# Side-chain swaps in a nanobody against arsenate reductase

Target, a bacterial arsenate reductase: MTVSILHNPRCSKSRATLALLDEHDVKVDVILYLEDTPSVDELKSIISKLGIEAHELIRFNESVAGDLGIKTTDERSQQEWIELMVNNPILIERPVVISSDKAAIGRPPENVLDII

Starting nanobody binder, numbered sequentially along its chain: EVQLVESGGGLVQPGGSLTLSCAASGSTSSIKWRAWYRQAPGKKRELVAEIIGSNARIYMDSVKGRFTISRDNAKNSVYLQMNSLRAEDTAVYYCAAASVYTEDPSGWHWGQGTLVTVSS

In silico complex, binder last:
Amino acid sequence: MTVSILHNPRCSKSRATLALLDEHDVKVDVILYLEDTPSVDELKSIISKLGIEAHELIRFNESVAGDLGIKTTDERSQQEWIELMVNNPILIERPVVISSDKAAIGRPPENVLDII
Amino acid sequence: EVQLVESGGGLVQPGGSLTLSCAASGSTSSIKWRAWYRQAPGKKRELVAEIIGSNARIYMDSVKGRFTISRDNAKNSVYLQMNSLRAEDTAVYYCAAASVYTEDPSGWHWGQGTLVTVSS
């Protein structure tokens, strides 16, 4: 079984999730999303697999969120939120593990065991 | 305390090869994450390759197929085999180590850096 992971090497939860997948002999396609950011269509697919609203994937505590003046109470379309994340990938919550039909956020890392 | 000692940098022609080494000493049992970063003049430090646990190896796109990270647990060492070197690979290369659970970047261990110059 092969999954993808949106990975940030500086994030301990991202490293721990990847180590957990390695322990279970899962083949992983690693996406360094800060450098190789998902397209709007790709992120839309990921959000659908996660079963969440787009704004729920945003890290509102990042300084960029403050610079952009965005808050959890803002009323924006799903498309607008996705475009914000694509244009400002530091806003994307990580790690995200993606299979063919499911996705999970590795917070805590063990959440990803539900989709492997 | 973990100490990292790097070696293997130098001057090489385009298309050439180098092997970088990073030996770890001290309290090494918990450092399952090892990585190589590089910094070119005027650019920020960027990930080159990382190794997590036994099998997970991650490379930046521009080095895939040319660079290979490996480890020798008996020597507490990691290596970066660099083949088909290009001028844009010129940088100071740094090794890093941490536990996979270290949240604070101040808990990462870094080597002093080794210069790789790719020039005809």
């Amino acid at each position: 079984m092969t999954v993808s992971i949106l990975h940030n090497p500086r994030c301990s939860k991202s490293r721990a999730t990847l180590a957990l997948l390695d322990e279970h002999d899962v083949k992983v396609d690693v996406i360094l999303y800060l450098e190789d950011t998902p397209s709007v269509d790709e992120l839309k697919s990921i959000i659908s697999k996660l079963g969440i609203e787009a704004h729920e994937l945003i890290r509102f505590n990042e300084s960029v969120a403050g610079d952009l003046g965005i808050k959890t109470t803002d009323e924006r379309s799903q498309q607008e939120w996705i475009e914000l994340m694509v244009n400002n990938p530091i806003l994307i919550e990580r790690p995200v593990v993606i299979s063919s039909d499911k996705a999970a956020i590795g917070r805590p890392p063990e959440n990803v065991l539900d989709i492997i | 305390e973990v100490q990292l000692v790097e070696s293997g940098g130098g001057l090489v022609q385009p298309g050439g090869s180098l092997t970088l080494s990073c030996a770890a000493s001290g309290s090494t049992s918990s450092i399952k994450w090892r990585a190589w970063y590089r910094q070119a003049p005027g650019k920020k430090r960027e990930l080159v390759a990382e190794i997590i646990g036994s099998n997970a190896r991650i490379y930046m796109d521009s080095v895939k197929g040319r660079f290979t990270i490996s480890r020798d647990n008996a020597k507490n060492s990691v290596y970066l085999q660099m083949n088909s070197l290009r001028a844009e690979d010129t940088a100071v290369y740094y090794c890093a180590a941490a536990s996979v659970y270290t949240e604070d970047p101040s808990g990462w261990h870094w080597g002093q850096g080794t210069l790789v110059t790719v020039s005809s």

Every structure and binding outcome here comes from prediction rather than measurement.

## Trial 1: W33L/V100Q

Q: How does the starting binder respond to W33L/V100Q, in its CDR1 and CDR3 loops?

A: It ranks better, and both swaps carry forward. The start cannot be placed reliably on the target, whereas now Leu33 rests against target Arg15 and Gln100 finds no lasting partner. Leucine may fit more easily than bulky tryptophan, but neither swap is tested alone.

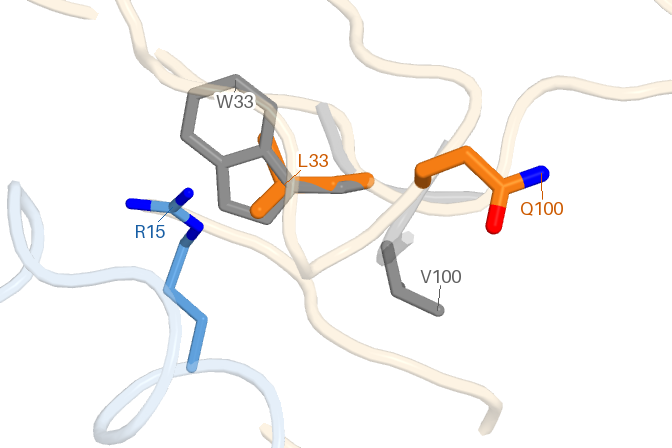
W33L/V100Q near target Arg15, with the old binder laid onto the new pose, old side chains gray, new ones orange and target residues blue. Only one of the repeated predictions is pictured each time, with dashes for its possible hydrogen bonds; the text follows the consensus of the predictions, so the two can differ.

## Trial 2: S54A/Y101L

Q: What follows from S54A/Y101L, in CDR2 and CDR3?

A: Predicted affinity falls below that of the best design so far. Ala54 keeps serine's backbone hydrogen bond to target Asp22. Leu101 still meets target Arg15 and Ala16 but loses tyrosine's Ala19 contact and backbone bond to Arg15, while binder Pro105 leaves target Arg10. Poorer coverage of the target helix may be the cost.

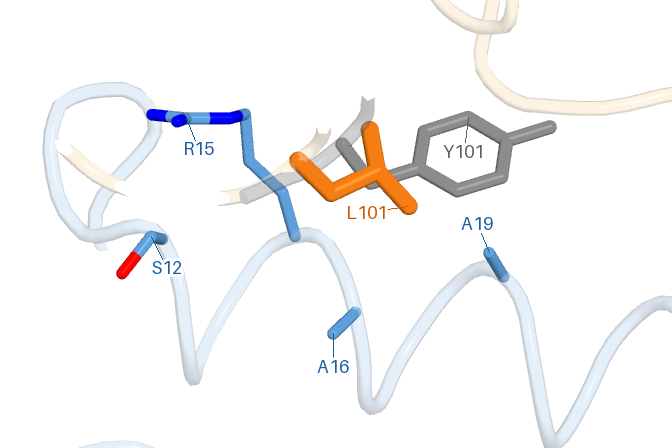
Y101L beside target Ser12, Arg15, Ala16 and Ala19.

## Trial 3: S54E/T102V

Q: Is S54E/T102V, adding an acid to CDR2 and removing a CDR3 hydroxyl, favored?

A: The calculation strongly disfavors it. Previously, Ser54 bonded through its backbone to target Asp22, and Thr102 grazed target Ser12 and Arg15; the variant has no dependable placement. Glutamate might be repelled by the target acids near Asp22.

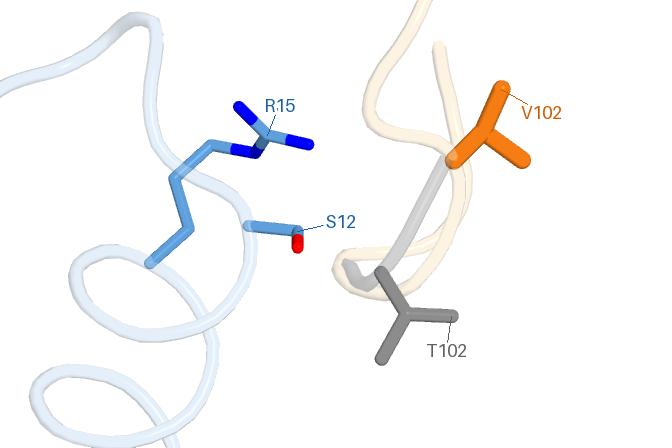
T102V with target Ser12 and Arg15.

## Trial 4: N55R

Q: What does N55R do on its own in CDR2?

A: Predicted affinity falls sharply. Asn55 makes a backbone hydrogen bond to target Asp22, but with arginine no convincing complex emerges. Even near an acid, a long positive side chain may not suit this turn's shape.

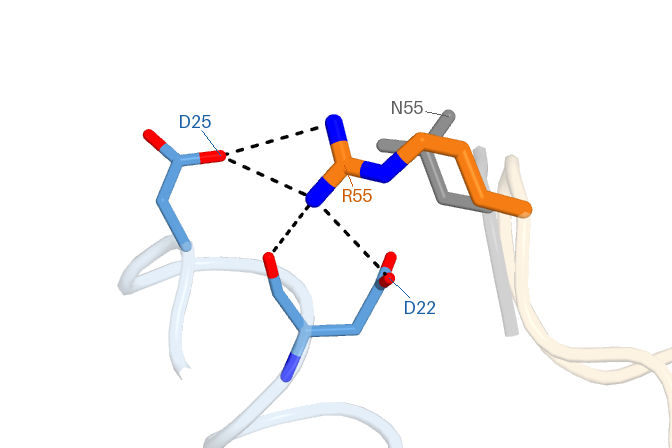
N55R near target Asp22 and Asp25.

## Trial 5: S54K/Q100V

Q: How does S54K/Q100V fare, placing lysine in CDR2 and restoring valine in CDR3?

A: The pair is favored by the calculation and gives the best design so far. Lys54 retains the backbone bond to target Asp22 and adds a salt bridge to Asp25, a plausible source of the gain. Val100, like glutamine, has no persistent contact here, and binder Pro105 loses its contact with target Arg10.

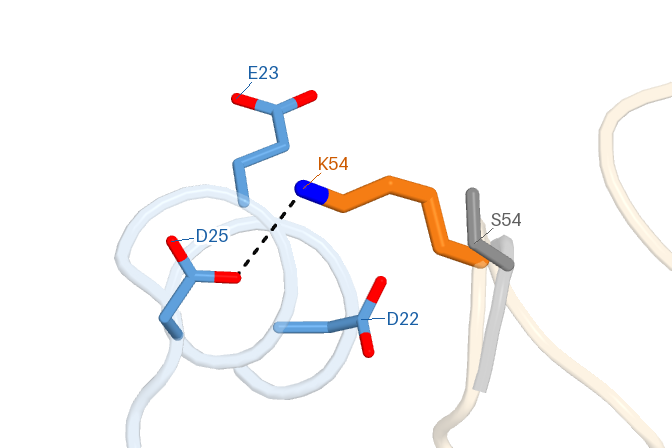
S54K alongside target Asp22, Glu23 and Asp25.

## Trial 6: I58T

Q: What is the effect of I58T, which makes a CDR2 side chain smaller and more polar?

A: The predicted effect is positive, and Thr58 stays. It gives up isoleucine's contact with target Leu18 while still touching target Val30 and Leu32. Elsewhere, binder Lys32 gains a salt bridge to target Glu23, binder Glu50 a hydrogen bond to target His7, and binder Val100 contact with target Ala16. The smaller residue may let the whole face settle more closely.

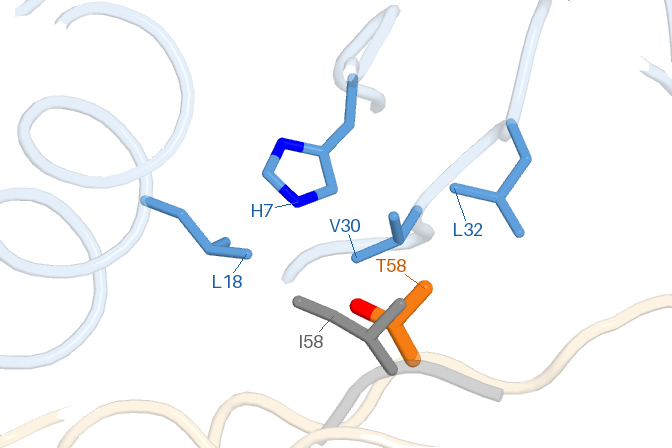
I58T among target His7, Leu18, Val30 and Leu32.

## Trial 7: E50W/V100R

Q: Where does E50W/V100R, enlarging residues in CDR2 and CDR3, rank?

A: It ranks far worse. In the best design so far, Glu50 bonds to target His7, while Val100 lies against target Arg15, Ala16 and Ala19 with a backbone bond to Arg15. The variant's pose is uncertain. Tryptophan removes the acidic partner of His7, and arginine may crowd the helix or repel Arg15.

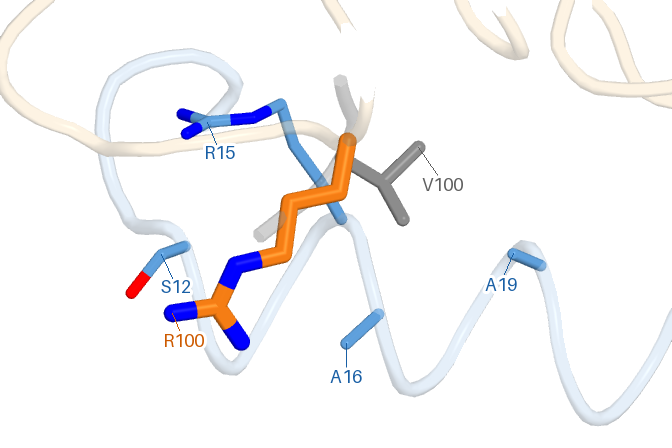
V100R, with the variant laid onto the earlier design's pose, near target Ser12, Arg15, Ala16 and Ala19.

## Trial 8: I52Q/G53N

Q: What happens when I52Q/G53N puts neighboring amides in CDR2?

A: A large fall in predicted affinity results. Ile52 covers target Arg15, Leu18 and Ala19; glutamine trades Arg15 for Asp22. Asn53 brushes target Asp22, as glycine did, and also Glu23. Binder Lys54 gains a bond to the Glu23 backbone, but binder Lys32 loses its salt bridge, and target Arg15 loses its Leu33 packing and Val100 bond. Polar groups probably suit this nonpolar patch poorly, though losing glycine's flexibility could also matter.

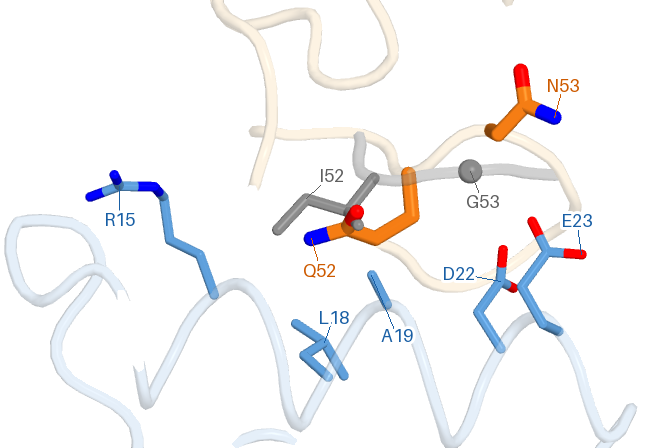
I52Q/G53N with target Arg15, Leu18, Ala19, Asp22 and Glu23.

## Trial 9: K54G

Q: Does removing a CDR2 side chain through K54G matter?

A: The swap is predicted to be harmful. Glycine preserves the backbone bond to target Asp22 but cannot form the salt bridge to Asp25. Because this swap stands alone, it supports a contribution from lysine's side chain, most likely its charge.

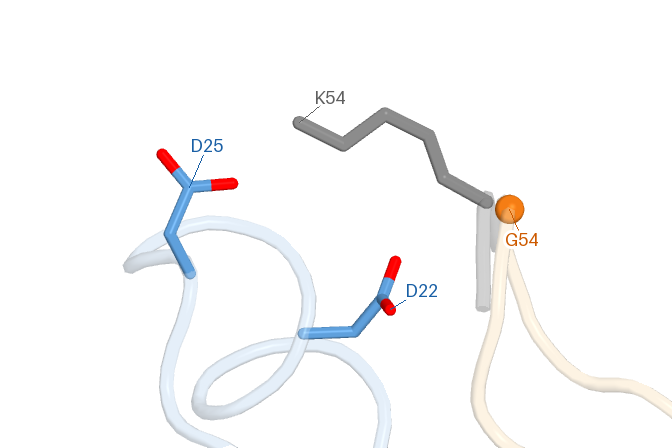
K54G beside target Asp22 and Asp25.

## Trial 10: N55R/T58L

Q: How does the calculation treat the CDR2 pair N55R/T58L?

A: It is heavily disfavored. Asn55 had bonded to target Asp22 and Thr58 had touched target Val30 and Leu32, but now no trustworthy pose appears. N55R caused a similar drop alone, so little can be inferred about leucine.

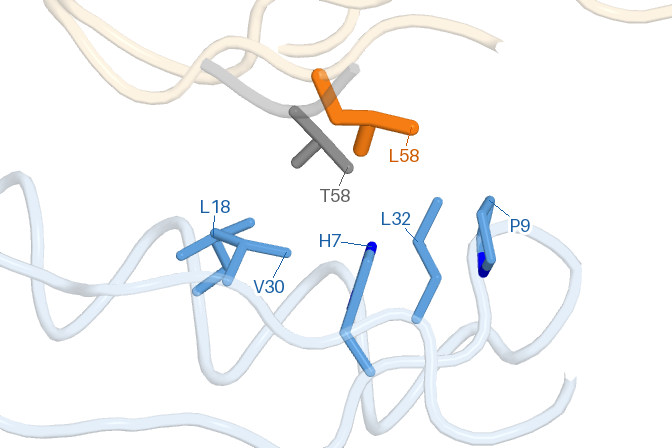
T58L amid target His7, Pro9, Leu18, Val30 and Leu32.

## Trial 11: T58W/Y101L

Q: What comes of T58W/Y101L, adding an aromatic residue to CDR2 and removing one from CDR3?

A: Predicted affinity falls steeply. With Thr58 on target Val30 and Leu32 and Tyr101 on target Ala16 both replaced, the binder's position becomes unclear. Tryptophan may be too large, although Y101L also belonged to an earlier disfavored pair.

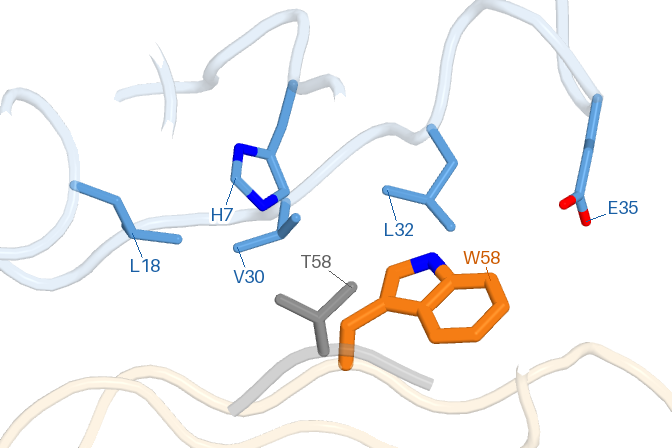
T58W with target His7, Leu18, Val30, Leu32 and Glu35.

## Trial 12: K32N

Q: Which way does K32N, removing a CDR1 charge, move the prediction?

A: Predicted affinity rises, and Asn32 joins the best design so far. The salt bridge to target Glu23 disappears, asparagine has no regular partner, and binder Leu33 loosens from target Arg15. Meanwhile, binder Glu103 gains a hydrogen bond to target Ser12. Exposed salt bridges often contribute little, but these contacts do not fully explain the gain.

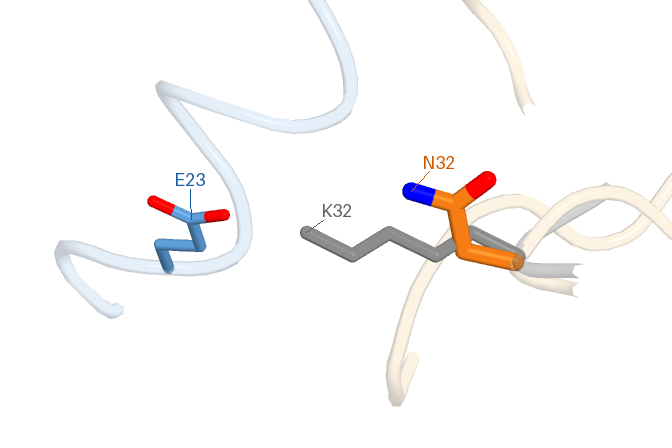
K32N near target Glu23.

## Trial 13: T102V

Q: How does T102V in CDR3 behave alone?

A: It is predicted to be harmless, ranking about the same, and is not kept. Either residue makes the backbone bond to target Arg15, so the hydroxyl seems dispensable. Binder Asp61 also moves away from the like-charged target Asp36, without evident benefit. This points toward S54E as the problem in trial 3, though the surrounding sequence differs.

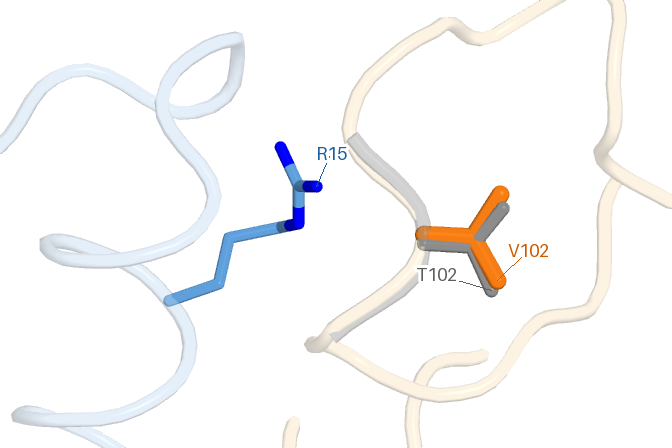
T102V next to target Arg15.

## Trial 14: T58I/Y101P

Q: What does T58I/Y101P do, returning isoleucine to CDR2 and putting proline in CDR3?

A: The predicted effect is strongly negative. Ile58 regains target Leu18, and Pro101 touches target Ala16 as tyrosine did. Binder Leu33 gains packing with target Arg15 and binder Glu103 a salt bridge to target Lys13, yet binder Val100 loses its backbone bond to Arg15. Proline may distort the loop, and isoleucine has already ranked below threonine.

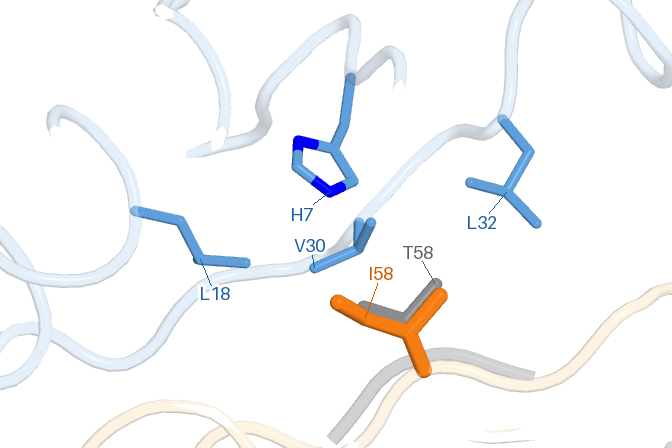
T58I facing target His7, Leu18, Val30 and Leu32.

## Trial 15: T58N/V100K

Q: How does T58N/V100K, in CDR2 and CDR3, compare with the best design so far?

A: It ranks much worse. Thr58 had rested on target Val30 and Leu32, and Val100 on target Arg15, Ala16 and Ala19; the variant cannot be positioned with confidence. Like arginine, lysine at 100 may be unwelcome beside Arg15, but neither is tested alone.

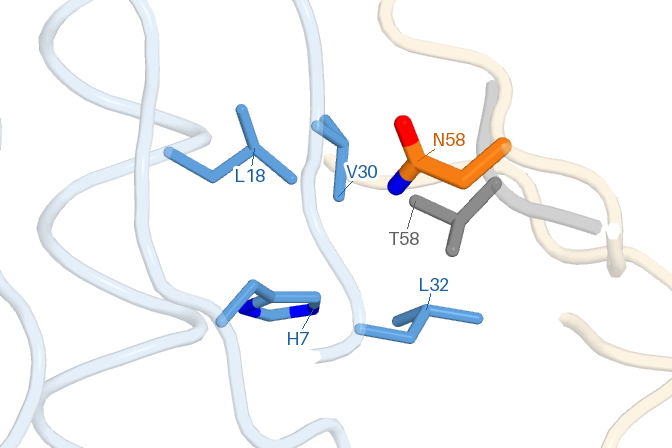
T58N near target His7, Leu18, Val30 and Leu32.

## Trial 16: I31L

Q: What results from I31L in CDR1?

A: Predicted affinity is essentially unchanged, and Ile31 remains. Neither side chain consistently reaches the target, so exchanging these similar residues presumably leaves the interface undisturbed.

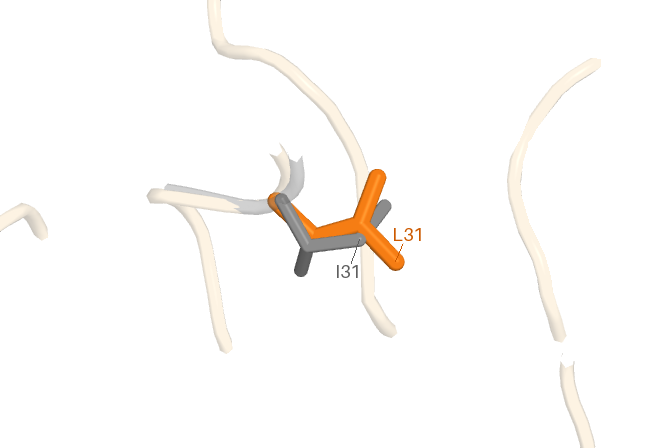
I31L, with no target residue close enough to draw.

## Trial 17: Y59M

Q: Is Y59M, replacing a CDR2 ring with a flexible chain, helpful?

A: It is predicted to be very harmful. Tyr59 only skims target Leu32, whereas methionine presses against target Val30 and Leu32, and the pose shifts. Binder Glu50 loses target His7, and binder Ile52 loses target Arg15 and Leu18. Binder Leu33 and Asn55 gain packing, but binder Glu46 approaches the like-charged target Glu35. Tyrosine may therefore help maintain the binder's orientation.

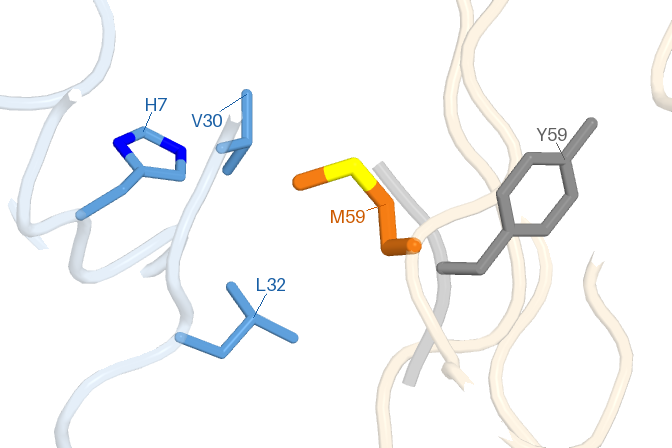
Y59M beside target His7, Val30 and Leu32.

## Trial 18: I52V/T58N

Q: What is predicted for I52V/T58N in CDR2?

A: Computed affinity falls a long way. Val52 keeps target Leu18 and Ala19 but misses Arg15, and Asn58 keeps target Val30 but misses Leu32. Binder Lys54 loses its bridge to target Asp25, although binder Leu33 regains target Arg15. Thinner packing at either swapped position could be responsible.

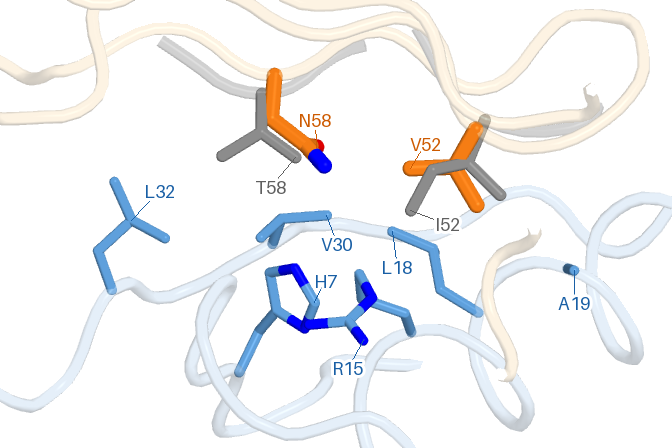
I52V/T58N with target His7, Arg15, Leu18, Ala19, Val30 and Leu32.

## Trial 19: L33I/R34M

Q: How does the CDR1 pair L33I/R34M fare?

A: The calculation disfavors it by a wide margin. Ile33 meets target Arg15 more fully than leucine does, and neither Arg34 nor Met34 holds a target contact. Farther away, binder Asp61 loses its backbone bond to target Glu35. The local contacts do not explain so large a drop.

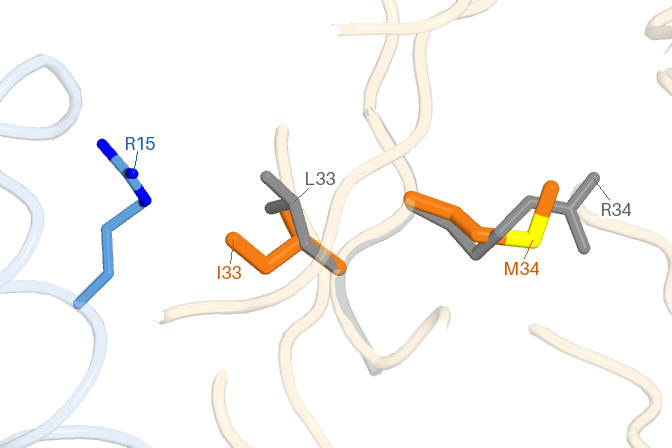
L33I/R34M near target Arg15.

## What this target wants from a binder

The overall best design, from trial 12, carries K32N/W33L/S54K/I58T and ranks far better than the start, with a confidently predicted interface.

Its sequence: EVQLVESGGGLVQPGGSLTLSCAASGSTSSINLRAWYRQAPGKKRELVAEIIGKNARTYMDSVKGRFTISRDNAKNSVYLQMNSLRAEDTAVYYCAAASVYTEDPSGWHWGQGTLVTVSS

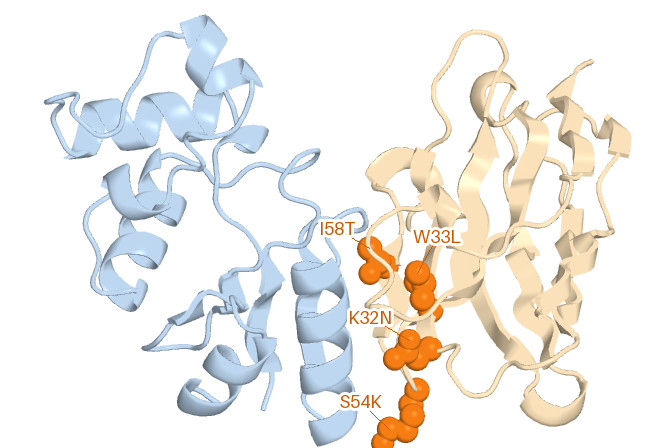
The whole final complex, with the target pale blue, the binder pale orange and side chains that differ from the start as orange spheres.

The predictions favor nonpolar coverage of the target helix at Arg15, Ala16, Leu18 and Ala19, supplied by binder Ile52, Ala56, Val100, Tyr101 and Trp108. Backbone hydrogen bonds flank this patch, from binder positions 54 to 56 to target Asp22, and from 100 and 102 to target Arg15.

They also favor lysine at binder position 54, facing target Asp25, and a compact threonine at 58 against target Val30 and Leu32. Binder Glu50 and Glu103 offer polar partners to target His7 and Ser12, while framework Arg45, Leu47 and Asp61 meet target Arg10, Pro9 and Glu35, respectively. Asparagine is preferred to lysine at binder position 32, and positions 31 and 102 tolerate swaps of similar size.

Single swaps in the binder argue against arginine at 55, glycine at 54 and methionine at 59. Less certainly, because the evidence comes from pairs, the predictions discourage an acid at 54, bulk at 50 or 58, a shorter or polar residue at 52, positive charge at 100 and replacement of Tyr101.